Designing a minibinder against endoribonuclease YbeY

A tryptophan on one of the target's helices is the landmark of this site, which also takes in several strands and loops and is dotted with acidic side chains. The target is YbeY from an Actinomycetes bacterium, possibly just one domain of it. All structures and binding outcomes here are computed predictions, and none comes from an experiment.

Target sequence: MSIDLTNNSGVPIKEDEVDSLMAYALNYMELNAECVINVTFVNEEEMTELHLEWMKEPGPTDVLSFPMDLPEVTGEAVTLGDIIIAPTVAAAQAKVAGHSTEHEISILAVHGLLHILGYDHADKDEEKVMFALQESIVEKWEKR

Starting binder, 64 residues: MRFKTREEMNAHYQRREERILRKLERDPGSPRAIRRLYLVYRLAKMAARRQFGDPRVDLRLAEQ

Predicted structure:
């Protein structure tokens, strides 16, 4: 298993589903199944600490990503990085968006992966590409 | 995945720390690798506090 998942949030997480999603996303992005991505769920206090420490911004956020390596040759297995998710923030966002917390977590996990892979939403064109890819991966995985 | 013992937790984060240290051997001063080393330390301390009530960790970075 190339996905290393740790739930420190105190909230139940469907870990097998997150593992399945990330394996699907790696394949979708044509990455080696042996690439490693670390996913950690934290509570809001822990996310607030990380958000302030690394981004110098107060309060919690929904997801942080920490890139490490990218494949330099096709099919190379590397450690891609870390994705940190606050599921209680995800739950609040899901309520506003009108979908399940599980769906929101799926969106955030793929979002974090795409950031690690170098996708960005600094401008409107990049934003459209990234979010379209993100939604396509999650929707196709959900209908698998 | 929850850790059942402090030893299991330490082993998990030690493996992650070792990968990063090997990266630093090839690329000393890598900002990404250094940042992730501190992240691993912070995550390990958070897990230790949450699961065992005490933020002690057995990592190279925790040693002065």
């Amino acid at each position: 298993m190339s996905i290393d998942l740790t739930n420190n949030s105190g909230v139940p997480i469907k870990e097998d589903e997150v593992d399945s999603l990330m394996a699907y996303a790696l394949n979708y992005m044509e990455l080696n199944a042996e690439c490693v991505i670390n996913v950690t769920f934290v509570n809001e206090e822990e996310m607030t600490e990380l958000h302030l420490e690394w981004m110098k911004e107060p309060g919690p956020t929904d997801v942080l990503s920490f890139p490490m390596d990218l494949p330099e040759v096709t099919g190379e297995a590397v450690t891609l990085g870390d994705i940190i998710i606050a599921p209680t923030v995800a739950a609040a966002q899901a309520k506003v968006a009108g979908h399940s917390t599980e769906h929101e977590i799926s969106i955030l996990a793929v979002h974090g992966l795409l950031h690690i892979l170098g996708y960005d939403h600094a401008d409107k064109d990049e934003e459209k590409v990234m979010f379209a890819l993100q939604e396509s991966i999650v929707e196709k995985w959900e209908k698998r | 995945m929850r850790f059942k013992t402090r030893e299991e937790m330490n082993a998990h984060y030690q493996r992650r720390e070792e990968r990063i240290l090997r990266k630093l051997e090839r690329d000393p001063g890598s900002p990404r690798a250094i940042r992730r080393l501190y992240l691993v330390y912070r995550l390990a301390k958070m897990a230790a506090r949450r699961q065992f009530g005490d933020p002690r960790v057995d990592l190279r970075l925790a040693e002065q």

The binder meets the target with two helices and its N-terminal loop. Each step changes the template, meaning the best design so far. Changed residues always belong to the binder, and their partners are marked as the target's.

Step 1. Tyr13Leu/Met46Ala. Tyr13, on the first helix, grazes the target's Thr6, while Met46, on the second, lies against the target's Glu46, Glu49 and Leu50. Grafting the pair onto the template loosens its predicted grip. The variant cannot be placed reliably, so there are no new contacts to read. Alanine probably leaves a gap where methionine reached the target's helix, though the tyrosine change may contribute.

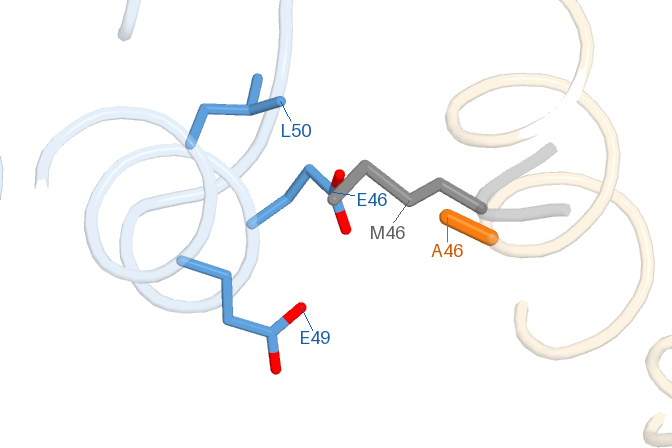
Met46Ala beside the target's Glu46, Glu49 and Leu50, with the old side chain in gray, the new one in orange and target residues in blue. The close-ups each come from a single predicted structure, whose polar contacts are dashed; the description keeps to bonds found in a majority of the models.

Step 2. Ile20Val/Arg35Met. Ile20, on the first helix, rests on the target's Met68, and Arg35, on the second, leans against the target's Trp54 and Phe66. For this variant, predicted affinity holds about steady, and the template stays. Valine only brushes Met68, methionine keeps both aromatic partners, and binder Arg36 gains hydrogen bonds to the target's backbone. Position 35 may need a long side chain more than a charge.

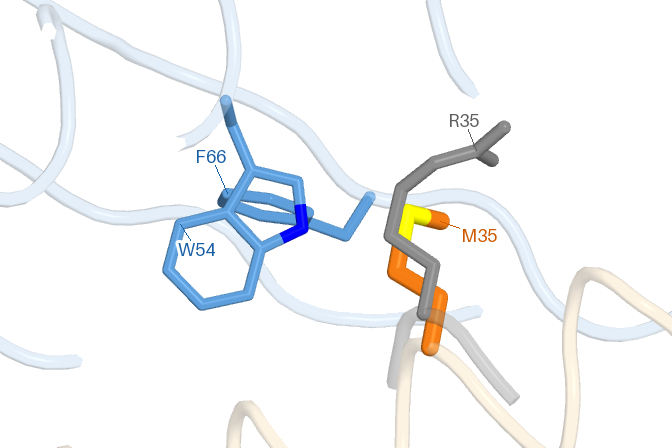
Arg35Met with the target's Trp54 and Phe66.

Step 3. Arg16Glu/Leu39Glu. Arg16, on the first helix, touches the target's Asn38 and forms a salt bridge with its Asp82. Leu39, on the second, sits against the target's Phe66 and that same Asp82. If both changes are applied, binding is expected to fall sharply. No dependable complex emerges. Each change puts a negative charge near the aspartate, so repulsion is a likely cause, on top of losing a salt bridge and a hydrophobic contact.

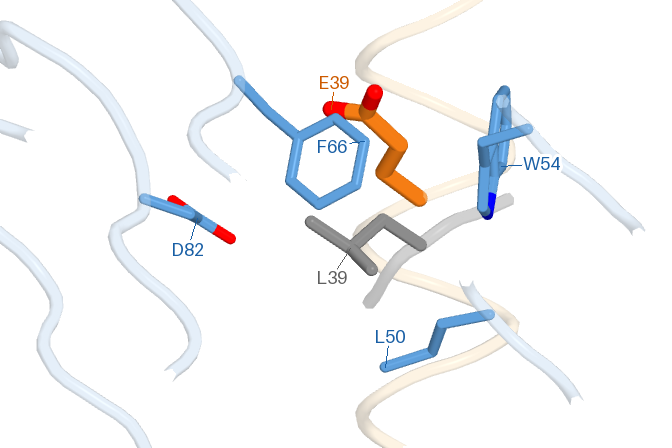
Leu39Glu among the target's Leu50, Trp54, Phe66 and Asp82.

Step 4. Leu43Val/Arg50Tyr. Both sit on the second helix, where Leu43 contacts the target's Ile84. Arg50 lies along the target's Asn8 and Asn43, hydrogen-bonds to the Asn8 backbone and pairs with the target's Glu46. Adding these changes weakens the modelled hold and leaves the binder's position uncertain. Valine may be too short to reach Ile84, and tyrosine may fit the polar patch poorly, but this step cannot separate the two.

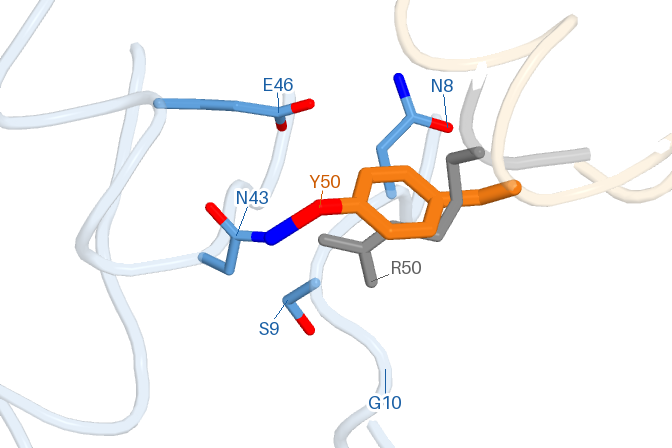
Arg50Tyr near the target's Asn8, Ser9, Gly10, Asn43 and Glu46.

Step 5. Tyr38Glu. Tyr38, on the second helix, lies against the target's Trp54. For this variant, computed affinity improves, and it becomes the template. Glutamate hardly reaches the tryptophan, but binder Leu39 now contacts it, and binder Arg19 gains a salt bridge to the target's Asp4. Meanwhile, binder Arg36 loses its bridge to the target's Asp82. Removing the bulky ring may let the helix settle differently, although these mixed shifts do not fully explain the gain.

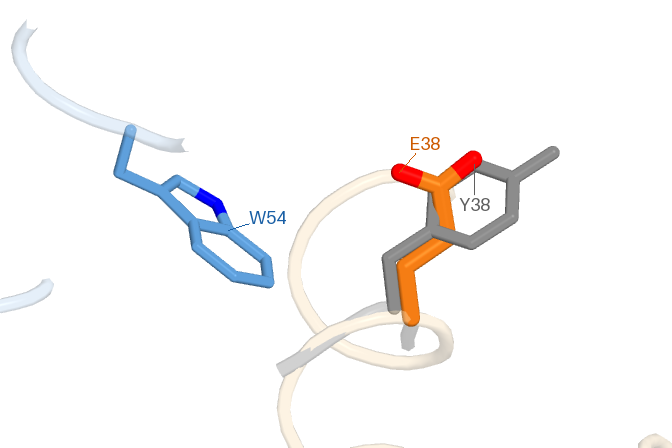
Tyr38Glu next to the target's Trp54.

Step 6. Tyr13Asn/Arg50Tyr. Tyr13 skims the target's Thr6, and in this template Arg50 rests on the target's Asn8 and Asn43. With both replaced, predicted binding drops steeply, and no trustworthy arrangement is found. Tyr13 offers little direct contact to lose, but asparagine is a poor helix former and might unsettle the binder itself.

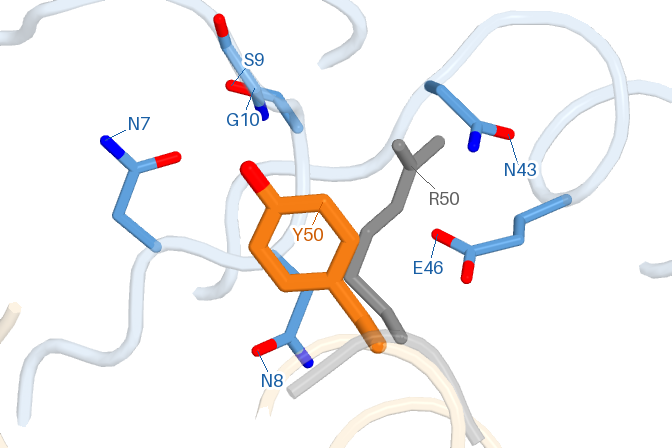
Arg50Tyr with the target's Asn7, Asn8, Ser9, Gly10, Asn43 and Glu46.

Step 7. Arg32His/Met46Val. Arg32, on the second helix, touches the target's Pro67 and Met68 and hydrogen-bonds to the Met68 backbone. Met46 covers the target's Glu46, Glu49 and Leu50 and has a backbone hydrogen bond with the target's Asn8. Grafting in this pair greatly loosens the predicted grip, and the binder's placement is unresolved. Both replacements are shorter, so lost reach is a plausible reason.

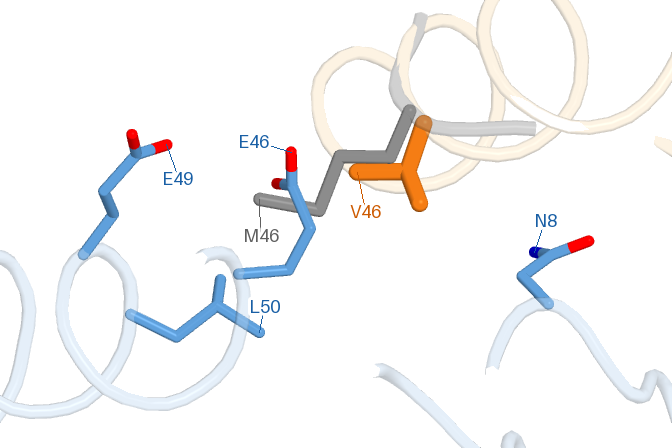
Met46Val alongside the target's Asn8, Glu46, Glu49 and Leu50.

Step 8. Arg16Lys/Leu43Val. Arg16 contacts the target's Asn38 and Asp82, and Leu43 meets the target's Ile84. For this variant, predicted affinity declines severely, with no reliable geometry to inspect. Lysine keeps the charge but lacks arginine's flat, forked tip, which suits a carboxylate, and valine is shorter than leucine. Either difference could be responsible.

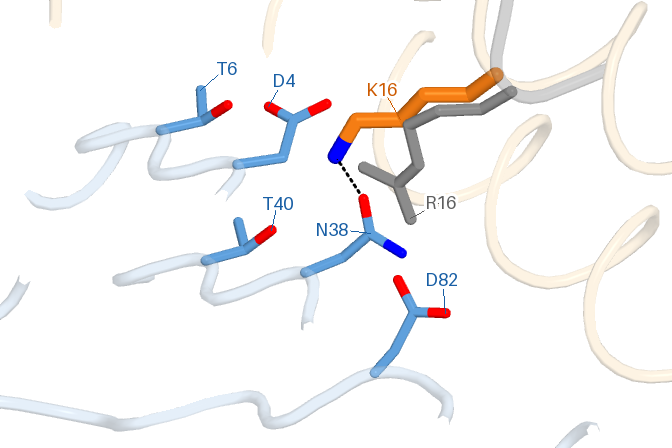
Arg16Lys near the target's Asp4, Thr6, Asn38, Thr40 and Asp82.

Step 9. Ala47Glu/Gln51Leu. Both second-helix residues face the target's Asn8, which Ala47 just touches and Gln51 engages with a hydrogen bond. If the two changes go in, binding is expected to go down a long way. The complex is poorly defined. A leucine side chain cannot make that hydrogen bond, and glutamate may be too large for the alanine's space.

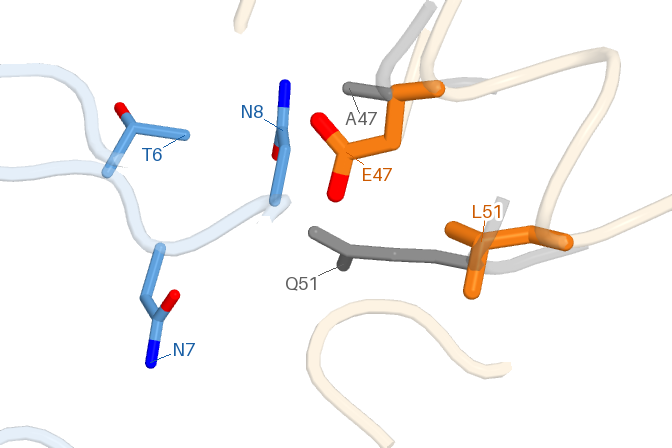
Ala47Glu/Gln51Leu facing the target's Thr6, Asn7 and Asn8.

Step 10. Arg19Phe/Glu38Val. Arg19, on the first helix, pairs with the target's Asp4 and touches its Val36, while Glu38 grazes the target's Trp54. Putting these changes on the template leaves its modelled grip far weaker. Phenylalanine moves over to the target's Met68 and Thr79, giving up the salt bridge, and valine meets Trp54. Binder Ile20 and Leu39 lose their contacts with Met68 and Trp54, respectively. The new hydrophobic contacts seem to displace existing ones, and salt bridges regained elsewhere do not compensate.

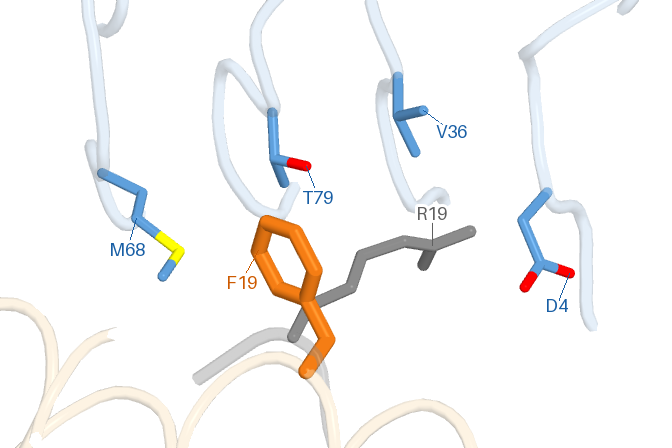
Arg19Phe with the target's Asp4, Val36, Met68 and Thr79.

Step 11. Met46Arg/Gln51Leu. Met46 spans the target's Glu46, Glu49 and Leu50, and Gln51 hydrogen-bonds to the target's Asn8. The computed affinity of this variant declines sharply, and no clear binding mode appears. Despite the glutamates, this patch may prefer a nonpolar residue against Leu50 and their carbon stems. The loss of glutamine, shared with step 9, could equally explain the result.

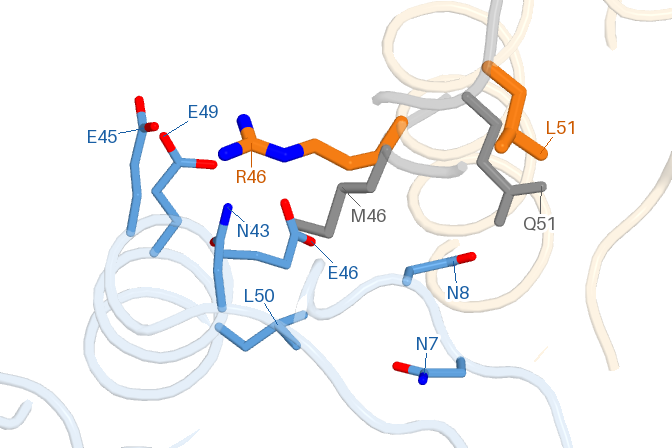
Met46Arg/Gln51Leu among the target's Asn7, Asn8, Asn43, Glu45, Glu46, Glu49 and Leu50.

Step 12. Ile20Arg/Ala47Val. Ile20 lies on the target's Met68, and Ala47 brushes the target's Asn8. If both are swapped, predicted binding falls heavily, and the binder has no convincing position. Valine might crowd Asn8, while arginine adds another positive charge near binder Arg16, Arg19 and Lys23. Neither explanation is tested separately.

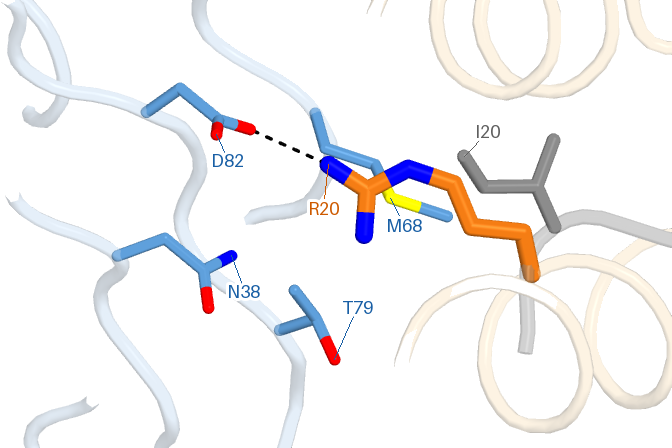
Ile20Arg near the target's Asn38, Met68, Thr79 and Asp82.

Step 13. Arg32Ala/Leu39Met. Arg32 holds the target's loop at Pro67 and Met68, and Leu39 nestles among the target's Trp54, Phe66 and Asp82. Grafting on these changes costs much of the predicted grip and gives no credible complex. Alanine cannot supply arginine's hydrogen bond to the loop, and flexible methionine may fit less snugly than leucine.

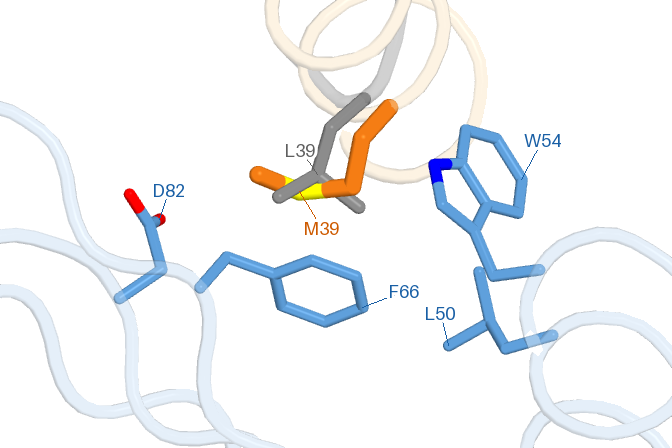
Leu39Met with the target's Leu50, Trp54, Phe66 and Asp82.

Step 14. Arg19Trp. The arginine reaches the target's Asp4 and Val36. For this variant, modelled affinity declines. Like phenylalanine in step 10, tryptophan settles on the target's Met68 and Thr79. Since this change comes alone, it suggests that an aromatic contact there does not repay the loss of arginine and its salt bridge.

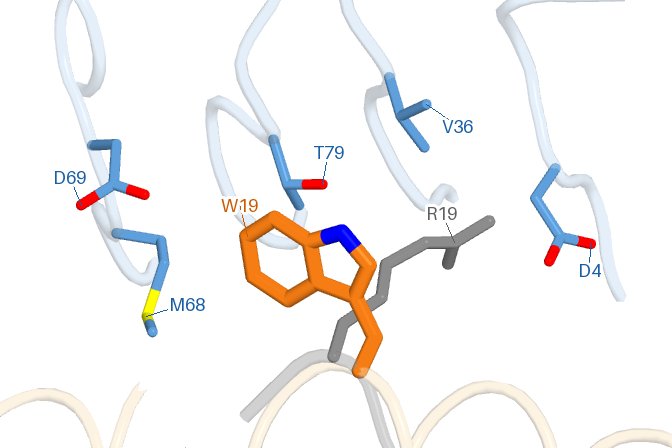
Arg19Trp among the target's Asp4, Val36, Met68, Asp69 and Thr79.

Step 15. Arg50Tyr. Arg50 sits against the target's Asn8 and Asn43. If tyrosine alone is introduced, binding is predicted to go down. The ring leaves both asparagines for the target's Glu45 and Glu46, hydrogen-bonding to Glu45, and binder Arg19, Leu39 and Met46 each lose a contact. Leaving the asparagines may be the cost. The larger drop in step 6 suggests that Tyr13Asn did additional harm there.

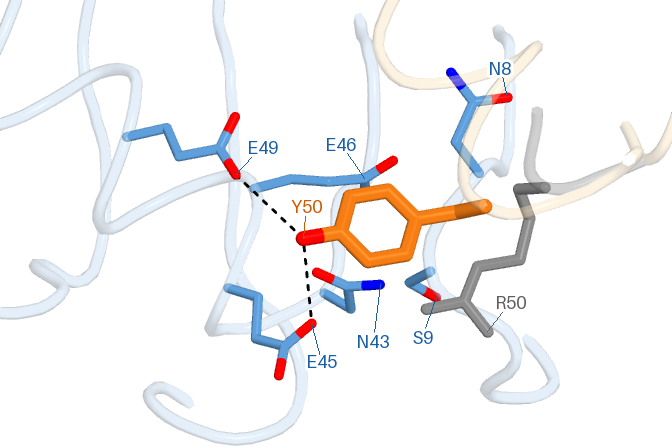
Arg50Tyr beside the target's Asn8, Ser9, Asn43, Glu45, Glu46 and Glu49.

Step 16. Arg42Met/Met46Phe. Arg42, on the second helix, forms a salt bridge with the target's Glu53, and Met46 covers the target's Glu46, Glu49 and Leu50. Grafting this pair onto the template improves its predicted grip, so both changes carry forward. Met42 lies across the target's Glu49, Leu50 and Trp54, while Phe46 keeps the old side-chain partners. Broader nonpolar coverage of this helix probably outweighs the lost salt bridges of binder Arg42 and Arg19, though neither change can be credited alone.

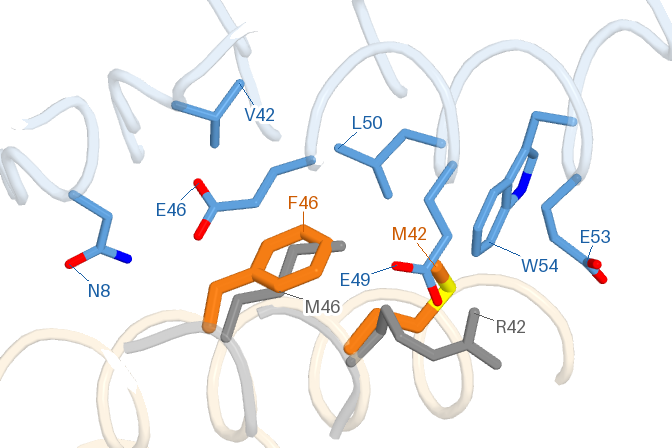
Arg42Met/Met46Phe against the target's Asn8, Val42, Glu46, Glu49, Leu50, Glu53 and Trp54.

Step 17. Ile20Glu/Arg50Glu. Ile20 contacts the target's Met68, while Arg50 now touches the target's Asn8 and hydrogen-bonds to its backbone. For this variant, predicted affinity improves, and both changes are kept. Glu20 only skims Met68. Glu50 stays against Asn8 and hydrogen-bonds to the target's Asn43, despite lying near the like-charged Glu46 of the target. Binder Arg49 now pairs with that glutamate, and binder Arg36 with the target's Asp82. This rearranged polar network may explain the gain, but the two changes are not separated.

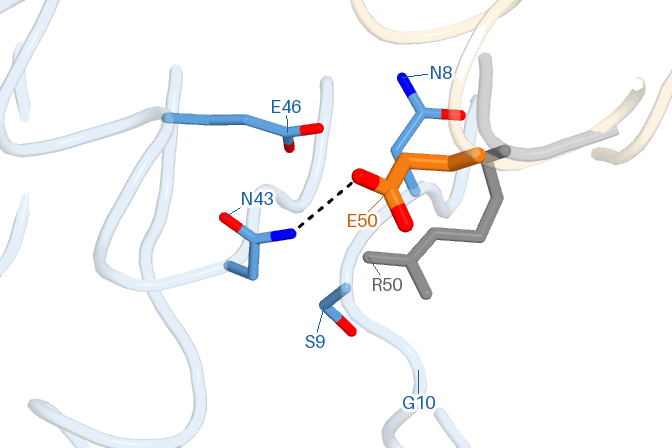
Arg50Glu with the target's Asn8, Ser9, Gly10, Asn43 and Glu46.

The best design overall carries Ile20Glu/Tyr38Glu/Arg42Met/Met46Phe/Arg50Glu. It is predicted to bind far better than the starting design, with a confidently modelled interface.

Final sequence: MRFKTREEMNAHYQRREERELRKLERDPGSPRAIRRLELVYMLAKFAAREQFGDPRVDLRLAEQ

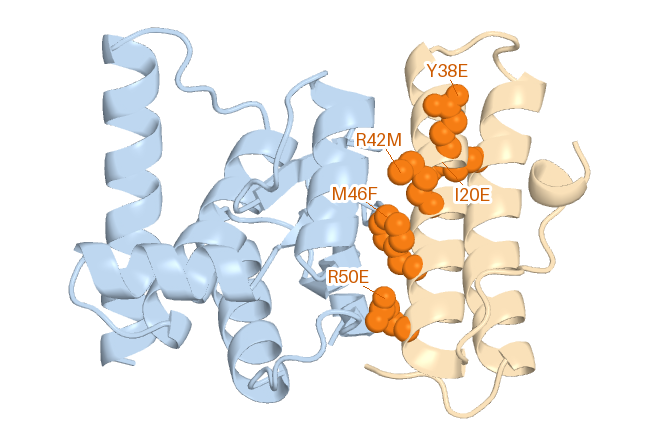
The whole final complex, with the target in pale blue, the binder in pale orange and the side chains that differ from the start as orange spheres.

The predictions favor a nonpolar stripe on the binder's second helix: Leu39, Met42, Leu43 and Phe46, covering the target's Leu50, Trp54, Phe66 and Ile84. Around it, they favor binder Arg16 and Arg36 at the target's Asp82, and Arg32 and Lys23 at the target's Pro67 to Asp69 loop. Near the target's Asn8 and Asn43, they favor a small residue at binder position 47 and hydrogen-bonding side chains at 50 and 51. Glutamate beats tyrosine at 38, and also appears in the best design at 20 and 50, so an acidic target does not rule out acidic binder residues.

The predictions argue against aromatics at binder position 19 and tyrosine at 50. They also discourage acids facing the target's Asp82 and shorter side chains at binder positions 32, 43 and 46, though those warnings rest on paired changes and are less certain.